User: On the target, an arginine sits near the end of a helix. A second arginine follows it directly, and a short loop then leads into a strand. The protein is the histone acetyltransferase-like protein HPA2 from Neisseriales, and the chain shown may be only one of its domains. The binder is a 65-residue miniprotein.

Target sequence: MTSCTLRPATPDDLTAIHGLIMEHGPNQWNWLPEDGVASTLDELRTGLAGAVVADNGQRLLGALVYRQEDHFPHLRPHDVAPAQCGFLVEAVVSREAAGQGLGTRLMQAACDALATRGITWITADRHEENAASAGMMRRAGLVLVSTFDDPERRPHGSRRTSVCAVRL

Starting binder sequence: VVVRIPARDDAAASRLFREYIREHPDLADDVEPVMILEGDEVTLEVSIPPGRALDFEEFARERGF

Structure prediction before any mutation:
């Protein structure tokens, strides 16, 4: 198992995070247009988004970007305020580190980071048929709460988005 | 087989599943959890291998479900 440290991202990490997302993020279930990636990096720079990174002492092996956001207000429990909501935006793991549970570790660390800010309800979404993301979310303790038709974001397969959630 | 666990709220359902996976990491690829949120009612449904269903039900019962 590759040894690495999970830590909060700093501004010095932004170029490496960009590289990870562009090289290892796109796949048949997750198309990432360059302008969308640029927007995410702007949010990291300004502090609107946060990230956890996996650092092996030489380079980043993965990243997970998150926001304090009531992304799916129709799914929020009635006793949770919008300000207590978090959203896991993007998880990426270097192919060299794939299959070692690093995505799950990053997701758990992001949930912990959100919890320190008072967040108690965290959502994430994926293509319904993305088994790797489903397994990652499941191992991190997220549970499926909704699946809906989403053909603009999901042009292939079932063309649906699944939302998973955890209450801390 | 699908095991259905009524829960007091979504927090209880989330905790139950999270604790189960922590204690049974080898089952993570064999189970499929769904949280059904209908008004004030919460149900945790877990699709699970038949040979593990009774163990999961006991796990839940030990925790007040």
């Amino acid at each position: 198992m590759t040894s690495c440290t999970l830590r909060p991202a700093t501004p010095d990490d932004l170029t490496a995070i960009h590289g990870l997302i562009m090289e290892h993020g796109p796949n048949q279930w997750n198309w990432l247009p360059e302008d969308g990636v640029a927007s995410t990096l702007d949010e990291l720079r300004t502090g609107l988004a946060g990230a956890v990174v996996a650092d092996n002492g030489q380079r980043l092996l993965g990243a997970l970007v998150y926001r304090q956001e009531d992304h799916f207000p129709h799914l929020r429990p009635h006793d949770v305020a919008p300000a207590q909501c978090g959203f896991l935006v993007e998880a990426v793991v270097s192919r060299e580190a794939a299959g070692q549970g690093l995505g799950t570790r990053l997701m758990q660390a992001a949930c912990d980071a959100l919890a320190t800010r008072g967040i108690t309800w965290i959502t994430a979404d994926r293509h319904e048929e993305n088994a790797a993301s489903a397994g990652m979310m499941r191992r991190a303790g997220l549970v499926l709460v909704s699946t809906f038709d989403d053909p603009e974001r999901r042009p292939h397969g079932s063309r649906r988005t699944s939302v998973c959630a955890v209450r801390l | 087989v699908v095991v259905r666990i009524p829960a007091r709220d979504d927090a209880a359902a989330s905790r139950l599943f999270r604790e189960y996976i922590r204690e049974h990491p080898d089952l993570a690829d064999d189970v499929e959890p769904v949280m059904i949120l209908e008004g004030d009612e919460v149900t945790l449904e877990v699709s699970i291998p038949p040979g593990r269903a009774l163990d999961f039900e006991e796990f839940a019962r030990e925790r007040g479900f």

What does the binder do around those arginines?

Model: They are the target's Arg138 and Arg139. Everything here, structures and outcomes alike, is predicted by computation; none of it was measured in an assay. In the starting model, binder Asp29 forms salt bridges with both arginines, while the backbones of binder Ala28 and Val31 hydrogen-bond to Arg138. The binder's first helix crosses a third arginine, Arg167, and also reaches Gly141 and Val143. Binder residues 33 to 35 form a strand beside the target's Val143 and Leu144. The site therefore mixes positive charge with greasy strand residues.

User: Start on the first helix, with Ala11→Lys. What does the alanine touch, and what does the mutation do?

Model: Ala11 rests against target Arg167. With lysine, the modelled interaction gets stronger, so this design becomes the parent sequence. Lys11 still lies against Arg167, while binder Met35 loses its contact with Val143. The listed contacts don't explain the gain, since lysine and arginine are both positive.

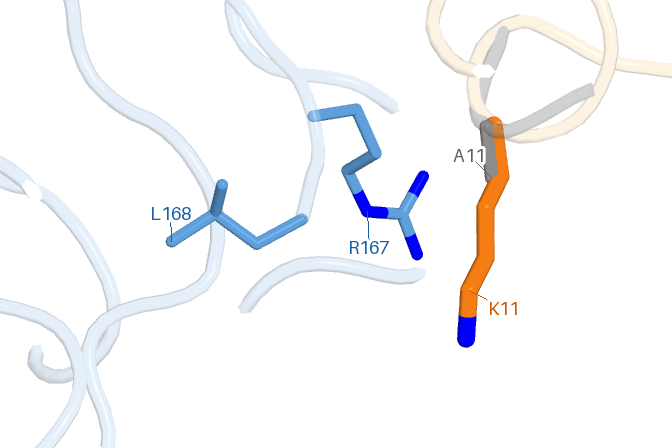
Close-up of Ala11→Lys, with the old side chain gray, the new one orange, and the target's Arg167 and Leu168 blue. Dashes in these pictures mark polar contacts in a single prediction; only those that persist from model to model count as bonds in the text.

User: Now a mutation on the binder's third strand, Leu44→Tyr. Is Leu44 part of the interface?

Model: Only marginally: it grazes target Val143. Yet the tyrosine design is expected to be a much weaker binder, and the parent sequence stays. The model no longer places the binder on the target with any confidence, so there are no new contacts to interpret. Leucine may matter mainly within the binder itself, where a larger side chain with a polar hydroxyl could be hard to fit.

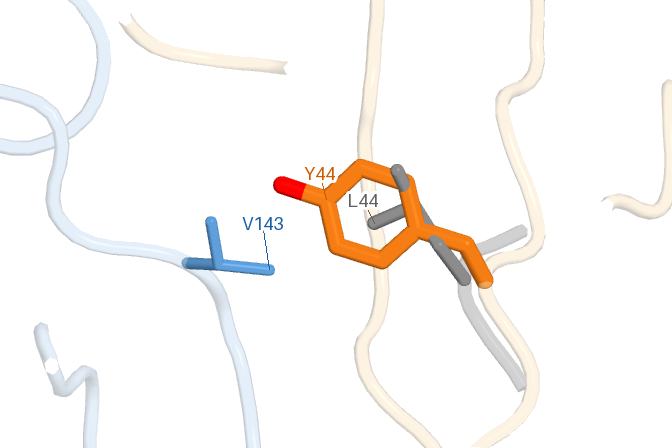
Close-up of Leu44→Tyr, with the target's Val143.

User: Ala28 is in the second helix, close to the paired arginines. What about Ala28→Leu?

Model: Ala28 lies against target Arg139, and its backbone hydrogen-bonds to Arg138. Leucine leaves the predicted binding essentially level with the parent sequence, so it isn't adopted. Both of those contacts persist, but neighbouring Asp29 loses its salt bridge with Arg138. Extra greasy surface over Arg139 may offset that loss, though the contacts can't settle it.

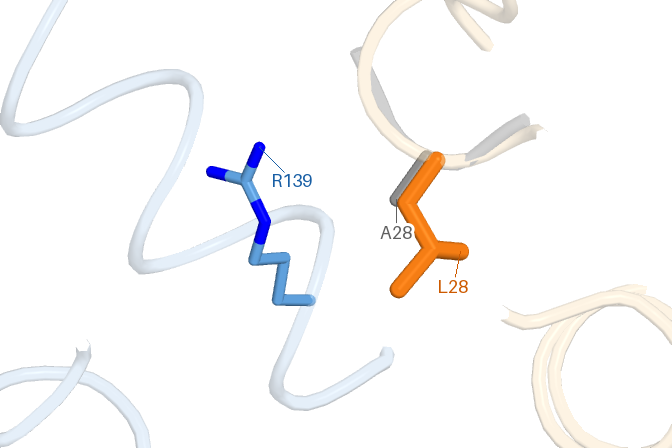
Close-up of Ala28→Leu, with the target's Arg139.

User: At the same position, Ala28→Asp would put a negative charge beside two positive ones. How does that design do?

Model: The alanine it replaces makes the same two contacts, packing on Arg139 and a backbone hydrogen bond to Arg138. The modelled interaction gets far weaker, and alanine stays. Asp28 keeps both contacts and even adds a salt bridge with Arg139. On paper that is a gain, so the contacts don't explain the drop. A matching charge is evidently not enough to earn a better prediction.

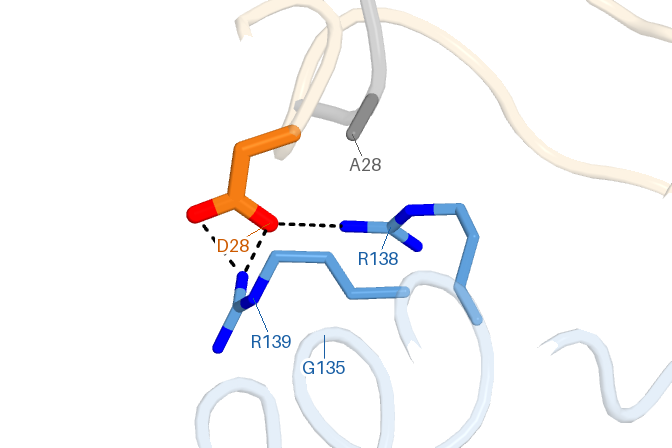
Close-up of Ala28→Asp, with the target's Gly135, Arg138 and Arg139.

User: Back on the first helix, Asp10 already carries a negative charge. What happens with Asp10→Gln?

Model: Asp10 forms a salt bridge with target Arg167 and packs on Arg167 and Pro77, though it also sits near Asp79, which has the same charge. The glutamine design is expected to be a weaker binder than the parent sequence, so Asp10 remains. Gln10 still touches Pro77 and Arg167 and reaches Trp121 as well, while Met35 regains Val143. The likely cost is the salt bridge: glutamine is polar but uncharged, and the added contacts don't seem to make up for it.

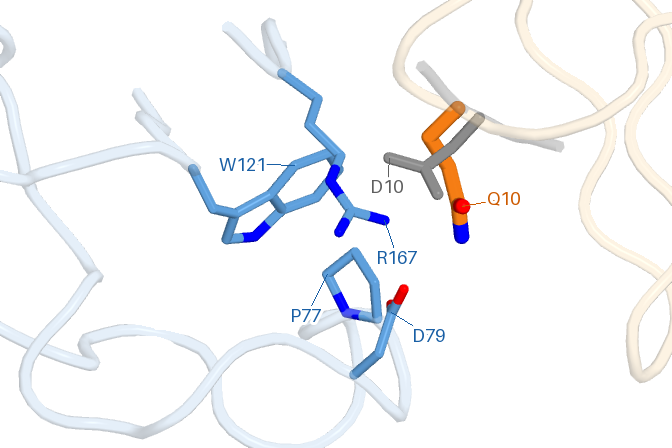
Close-up of Asp10→Gln, with the target's Pro77, Asp79, Trp121 and Arg167.

User: Further along that helix is Ile21→Gln. What does the isoleucine do?

Model: Little that shows at the interface, beyond a slight contact with target Arg139. Even so, glutamine makes the predicted binding much weaker, and the mutation is dropped. The modelled complex loses its confident arrangement, leaving no reliable contacts to read. Isoleucine is greasy and glutamine is polar, so the swap may disturb packing inside the binder more than any contact with the target.

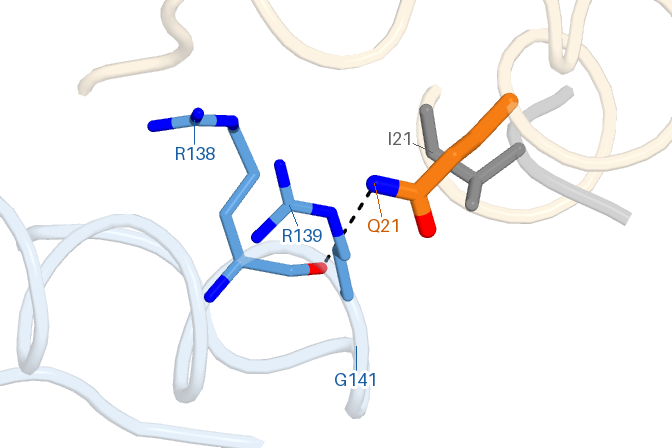
Close-up of Ile21→Gln, with the target's Arg138, Arg139 and Gly141.

User: Ser14 lies between Asp10 and Phe17 on the same helix. What does Ser14→Leu change?

Model: The serine side chain hydrogen-bonds to the backbone of target Arg167 and also rests against that residue. Leucine is expected to give a far weaker binder, so serine is kept. No trustworthy placement on the target survives. Leucine can't form that hydrogen bond and is bulkier, and either difference could be responsible.

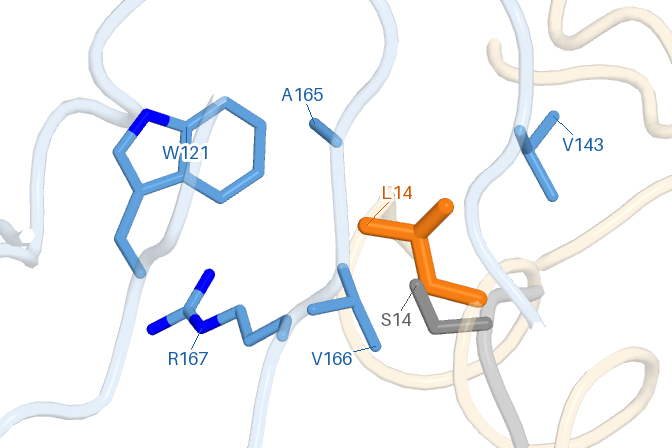
Close-up of Ser14→Leu, with the target's Trp121, Val143, Ala165, Val166 and Arg167.

User: On the binder's second strand, Glu32 also faces an arginine. What about Glu32→Ala?

Model: In the parent sequence, Glu32 forms a salt bridge with target Arg138. With alanine the modelled interaction gets weaker, and glutamate stays. Ala32 has no steady contact with the target, and the whole binder shifts in the model. Losing both the charge and the reach of the side chain probably removes a useful hold on Arg138.

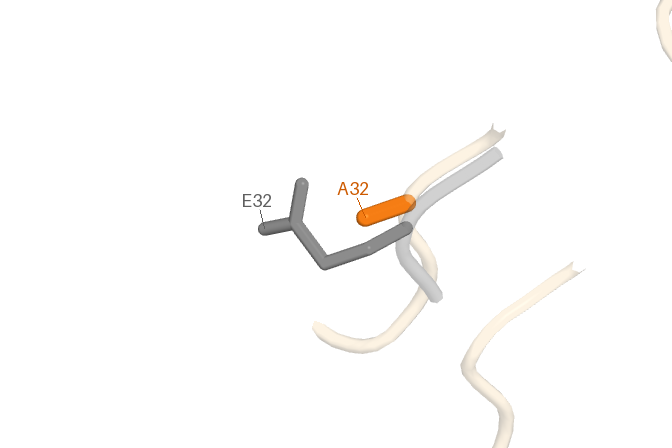
Close-up of Glu32→Ala, with the old binder laid onto the new pose and no target residue close enough to be drawn.

User: Met35 is on that strand too. How does Met35→Glu fare?

Model: Met35 pairs with target Leu144 through a hydrogen bond between the two backbones. The glutamate design is predicted to bind much more weakly, and the parent sequence is unchanged. Its model gives no dependable pose. Backbone pairing doesn't strictly depend on the side chain, so the likelier problem is a charge placed among greasy neighbours such as Val143 and Leu144.

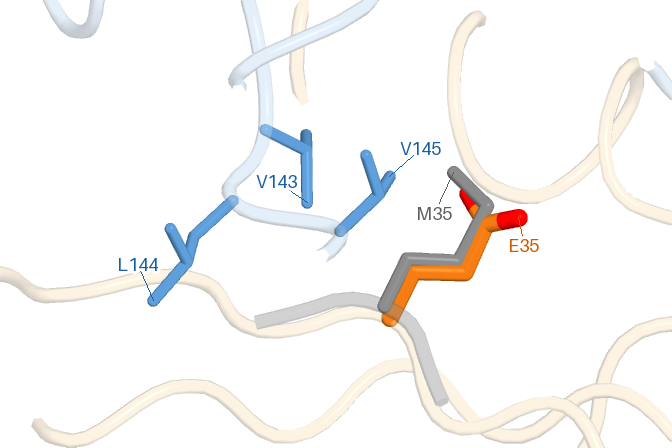
Close-up of Met35→Glu, with the target's Val143, Leu144 and Val145.

User: Val31 sits in the loop just before the strand. Does Val31→Tyr use that spot better?

Model: Val31 touches the target through its backbone, which hydrogen-bonds to Arg138. Tyrosine is expected to be a far weaker binder here, so valine remains. The backbone hydrogen bond is still present, which means the listed contacts don't account for the fall. The size of the ring is a possible cause, but only a guess.

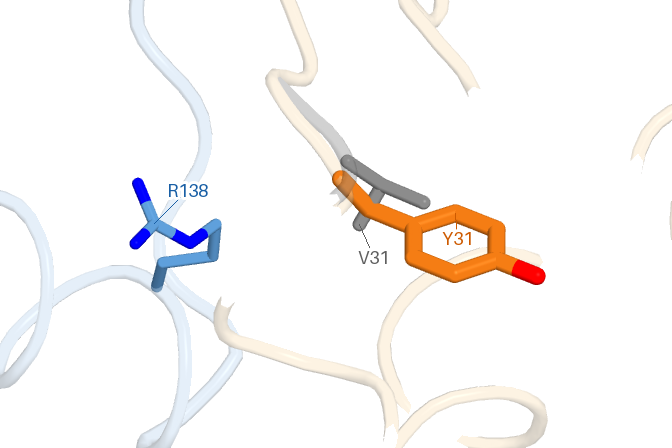
Close-up of Val31→Tyr, with the target's Arg138.

User: Return to position 32 with a greasy residue, Glu32→Ile. What replaces the salt bridge to Arg138?

Model: Packing does: Ile32 lies against Arg138 where Glu32 paired with its charge. The overall prediction barely moves, so the parent sequence keeps its glutamate. Met35 gains contact with Val143, while Val31 loses its backbone hydrogen bond to Arg138. Taken with the alanine result, this suggests that a side chain able to reach Arg138 matters more here than a negative charge as such.

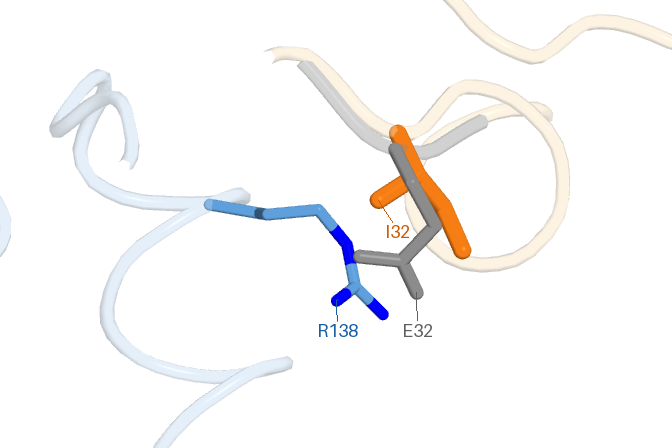
Close-up of Glu32→Ile, with the target's Arg138.

User: Phe17 is the aromatic residue on the first helix. What does Phe17→Tyr do?

Model: Phe17 packs on target Arg138 and Val143. Tyrosine makes the modelled interaction stronger, and this design becomes the new parent sequence, carrying Lys11 and Tyr17 together. The ring still covers Arg138 and Val143, now touches Gly141 too, and its side chain hydrogen-bonds to the backbone of Arg138. Asp29 loses its salt bridge with Arg138 in the same model. The likely benefit is that tyrosine keeps the aromatic surface and adds a polar group that finds a partner.

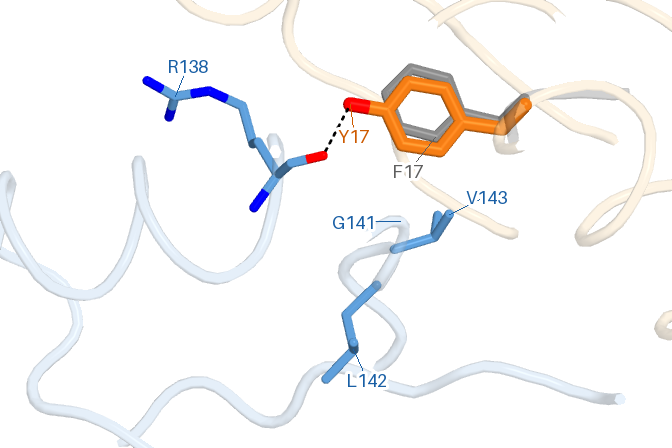
Close-up of Phe17→Tyr, with the target's Arg138, Gly141, Leu142 and Val143.

User: With Tyr17 in place, consider the loop again: Val31→Ala. Does trimming the side chain matter?

Model: Valine's listed contact is still just the backbone hydrogen bond to Arg138. Alanine is nevertheless predicted to be a weaker binder, and it isn't kept. That hydrogen bond survives, but Tyr17 no longer packs on Arg138. Since both the larger tyrosine and the smaller alanine do worse at 31, a side chain of valine's size may suit the loop best.

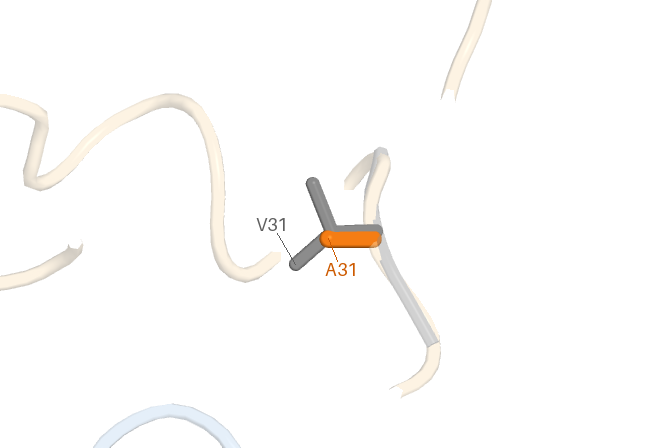
Close-up of Val31→Ala, with no target residue close enough to be drawn.

User: And Ala28→Trp, a much larger side chain beside Arg139?

Model: Ala28 has its usual two contacts, packing on Arg139 and the backbone hydrogen bond to Arg138. Tryptophan is expected to bind less well than the parent sequence, so alanine holds its place. Trp28 preserves both contacts, and Asp29 even recovers its salt bridge with Arg138. The contacts therefore don't explain the loss; tryptophan may simply be too bulky where leucine was tolerated.

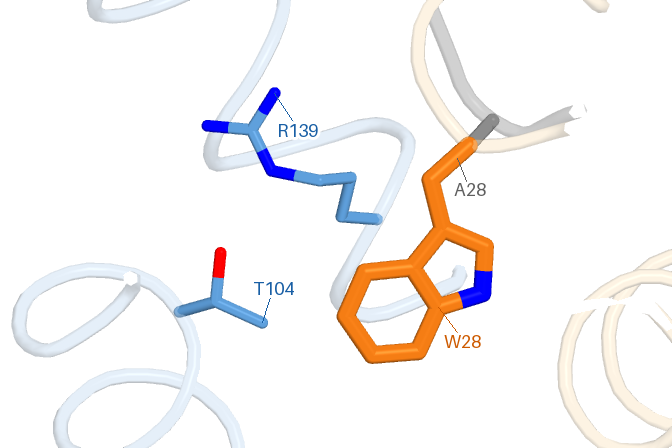
Close-up of Ala28→Trp, with the target's Thr104 and Arg139.

User: Ser14 is close to Arg167, so what about an acid there, Ser14→Asp?

Model: Ser14 still hydrogen-bonds to the backbone of Arg167 and packs on that residue. The aspartate design is predicted to be a drastically weaker binder, and serine stays. As with leucine, the model offers no confident arrangement. Serine's small, uncharged side chain seems to be what fits, and a nearby arginine doesn't rescue the acid.

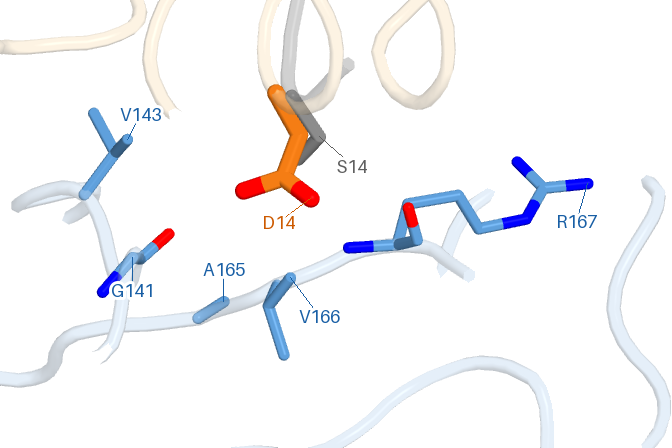
Close-up of Ser14→Asp, with the variant laid onto the earlier pose and the target's Gly141, Val143, Ala165, Val166 and Arg167.

User: Position 11 also lies against Arg167. What does Lys11→Asp do, reversing the charge?

Model: Lys11 packs on Arg167 in the parent sequence. Aspartate makes the modelled interaction far weaker, so lysine is retained. The binder settles in a different pose, where Asp11 hydrogen-bonds to target Gln108 instead. Putting a second acid next to Asp10 may disfavour the original arrangement, though that is only an inference.

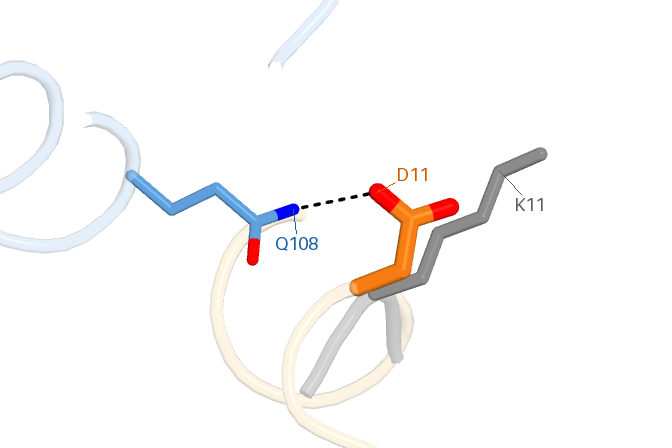
Close-up of Lys11→Asp, with the old binder laid onto the new pose and the target's Gln108.

User: Which sequence comes out best overall, and how does it compare with the start?

Model: It is the parent sequence with Ala11→Lys and Phe17→Tyr, expected to be a far stronger binder than the starting design. Each mutation improved the prediction when it was added. Whether the protein really binds is unknown.

Final binder sequence: VVVRIPARDDKAASRLYREYIREHPDLADDVEPVMILEGDEVTLEVSIPPGRALDFEEFARERGF

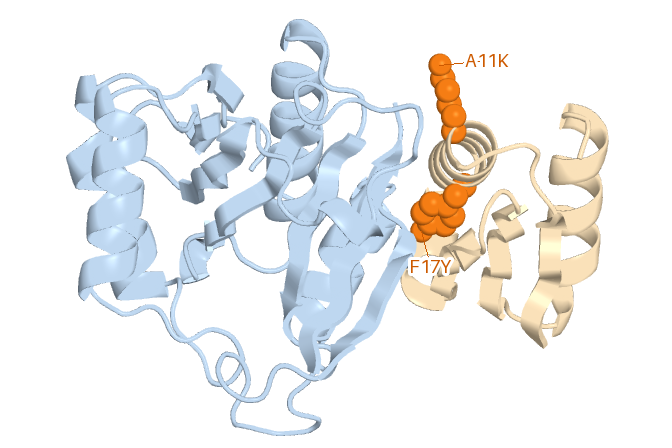
The whole final complex, with the target pale blue, the binder pale orange, and the side chains that differ from the start shown as orange spheres.

User: What, then, does this target want from a binder?

Model: The predictions favor a first helix that meets Arg167 with an acid at position 10 and a small serine at 14, whose side chain hydrogen-bonds to the target's backbone. Lysine at 11 is preferred over alanine, for reasons the contacts don't reveal, and aspartate there is strongly disfavoured. At 17, an aromatic ring with a hydroxyl does best, covering Arg138, Gly141 and Val143 while also hydrogen-bonding.

Around the paired arginines, the predictions favor alanine at 28, with leucine about as good, and valine at 31. Position 32 needs a side chain that reaches Arg138, whether glutamate or isoleucine. Asp29 keeps a salt bridge with Arg139 in the final model, but it was never varied, so its importance is untested. Along the strand, Met35 pairs with Leu144 through its backbone, and glutamate is a poor choice there.

What to avoid is adding acids just because arginines are near: aspartate at 11, 14 or 28 is predicted to do serious harm, even when it forms a new salt bridge, as at 28. It also pays to leave Ile21 and Leu44 greasy. They hardly meet the target, yet the one replacement tried at each, glutamine and tyrosine respectively, costs the model its confident pose.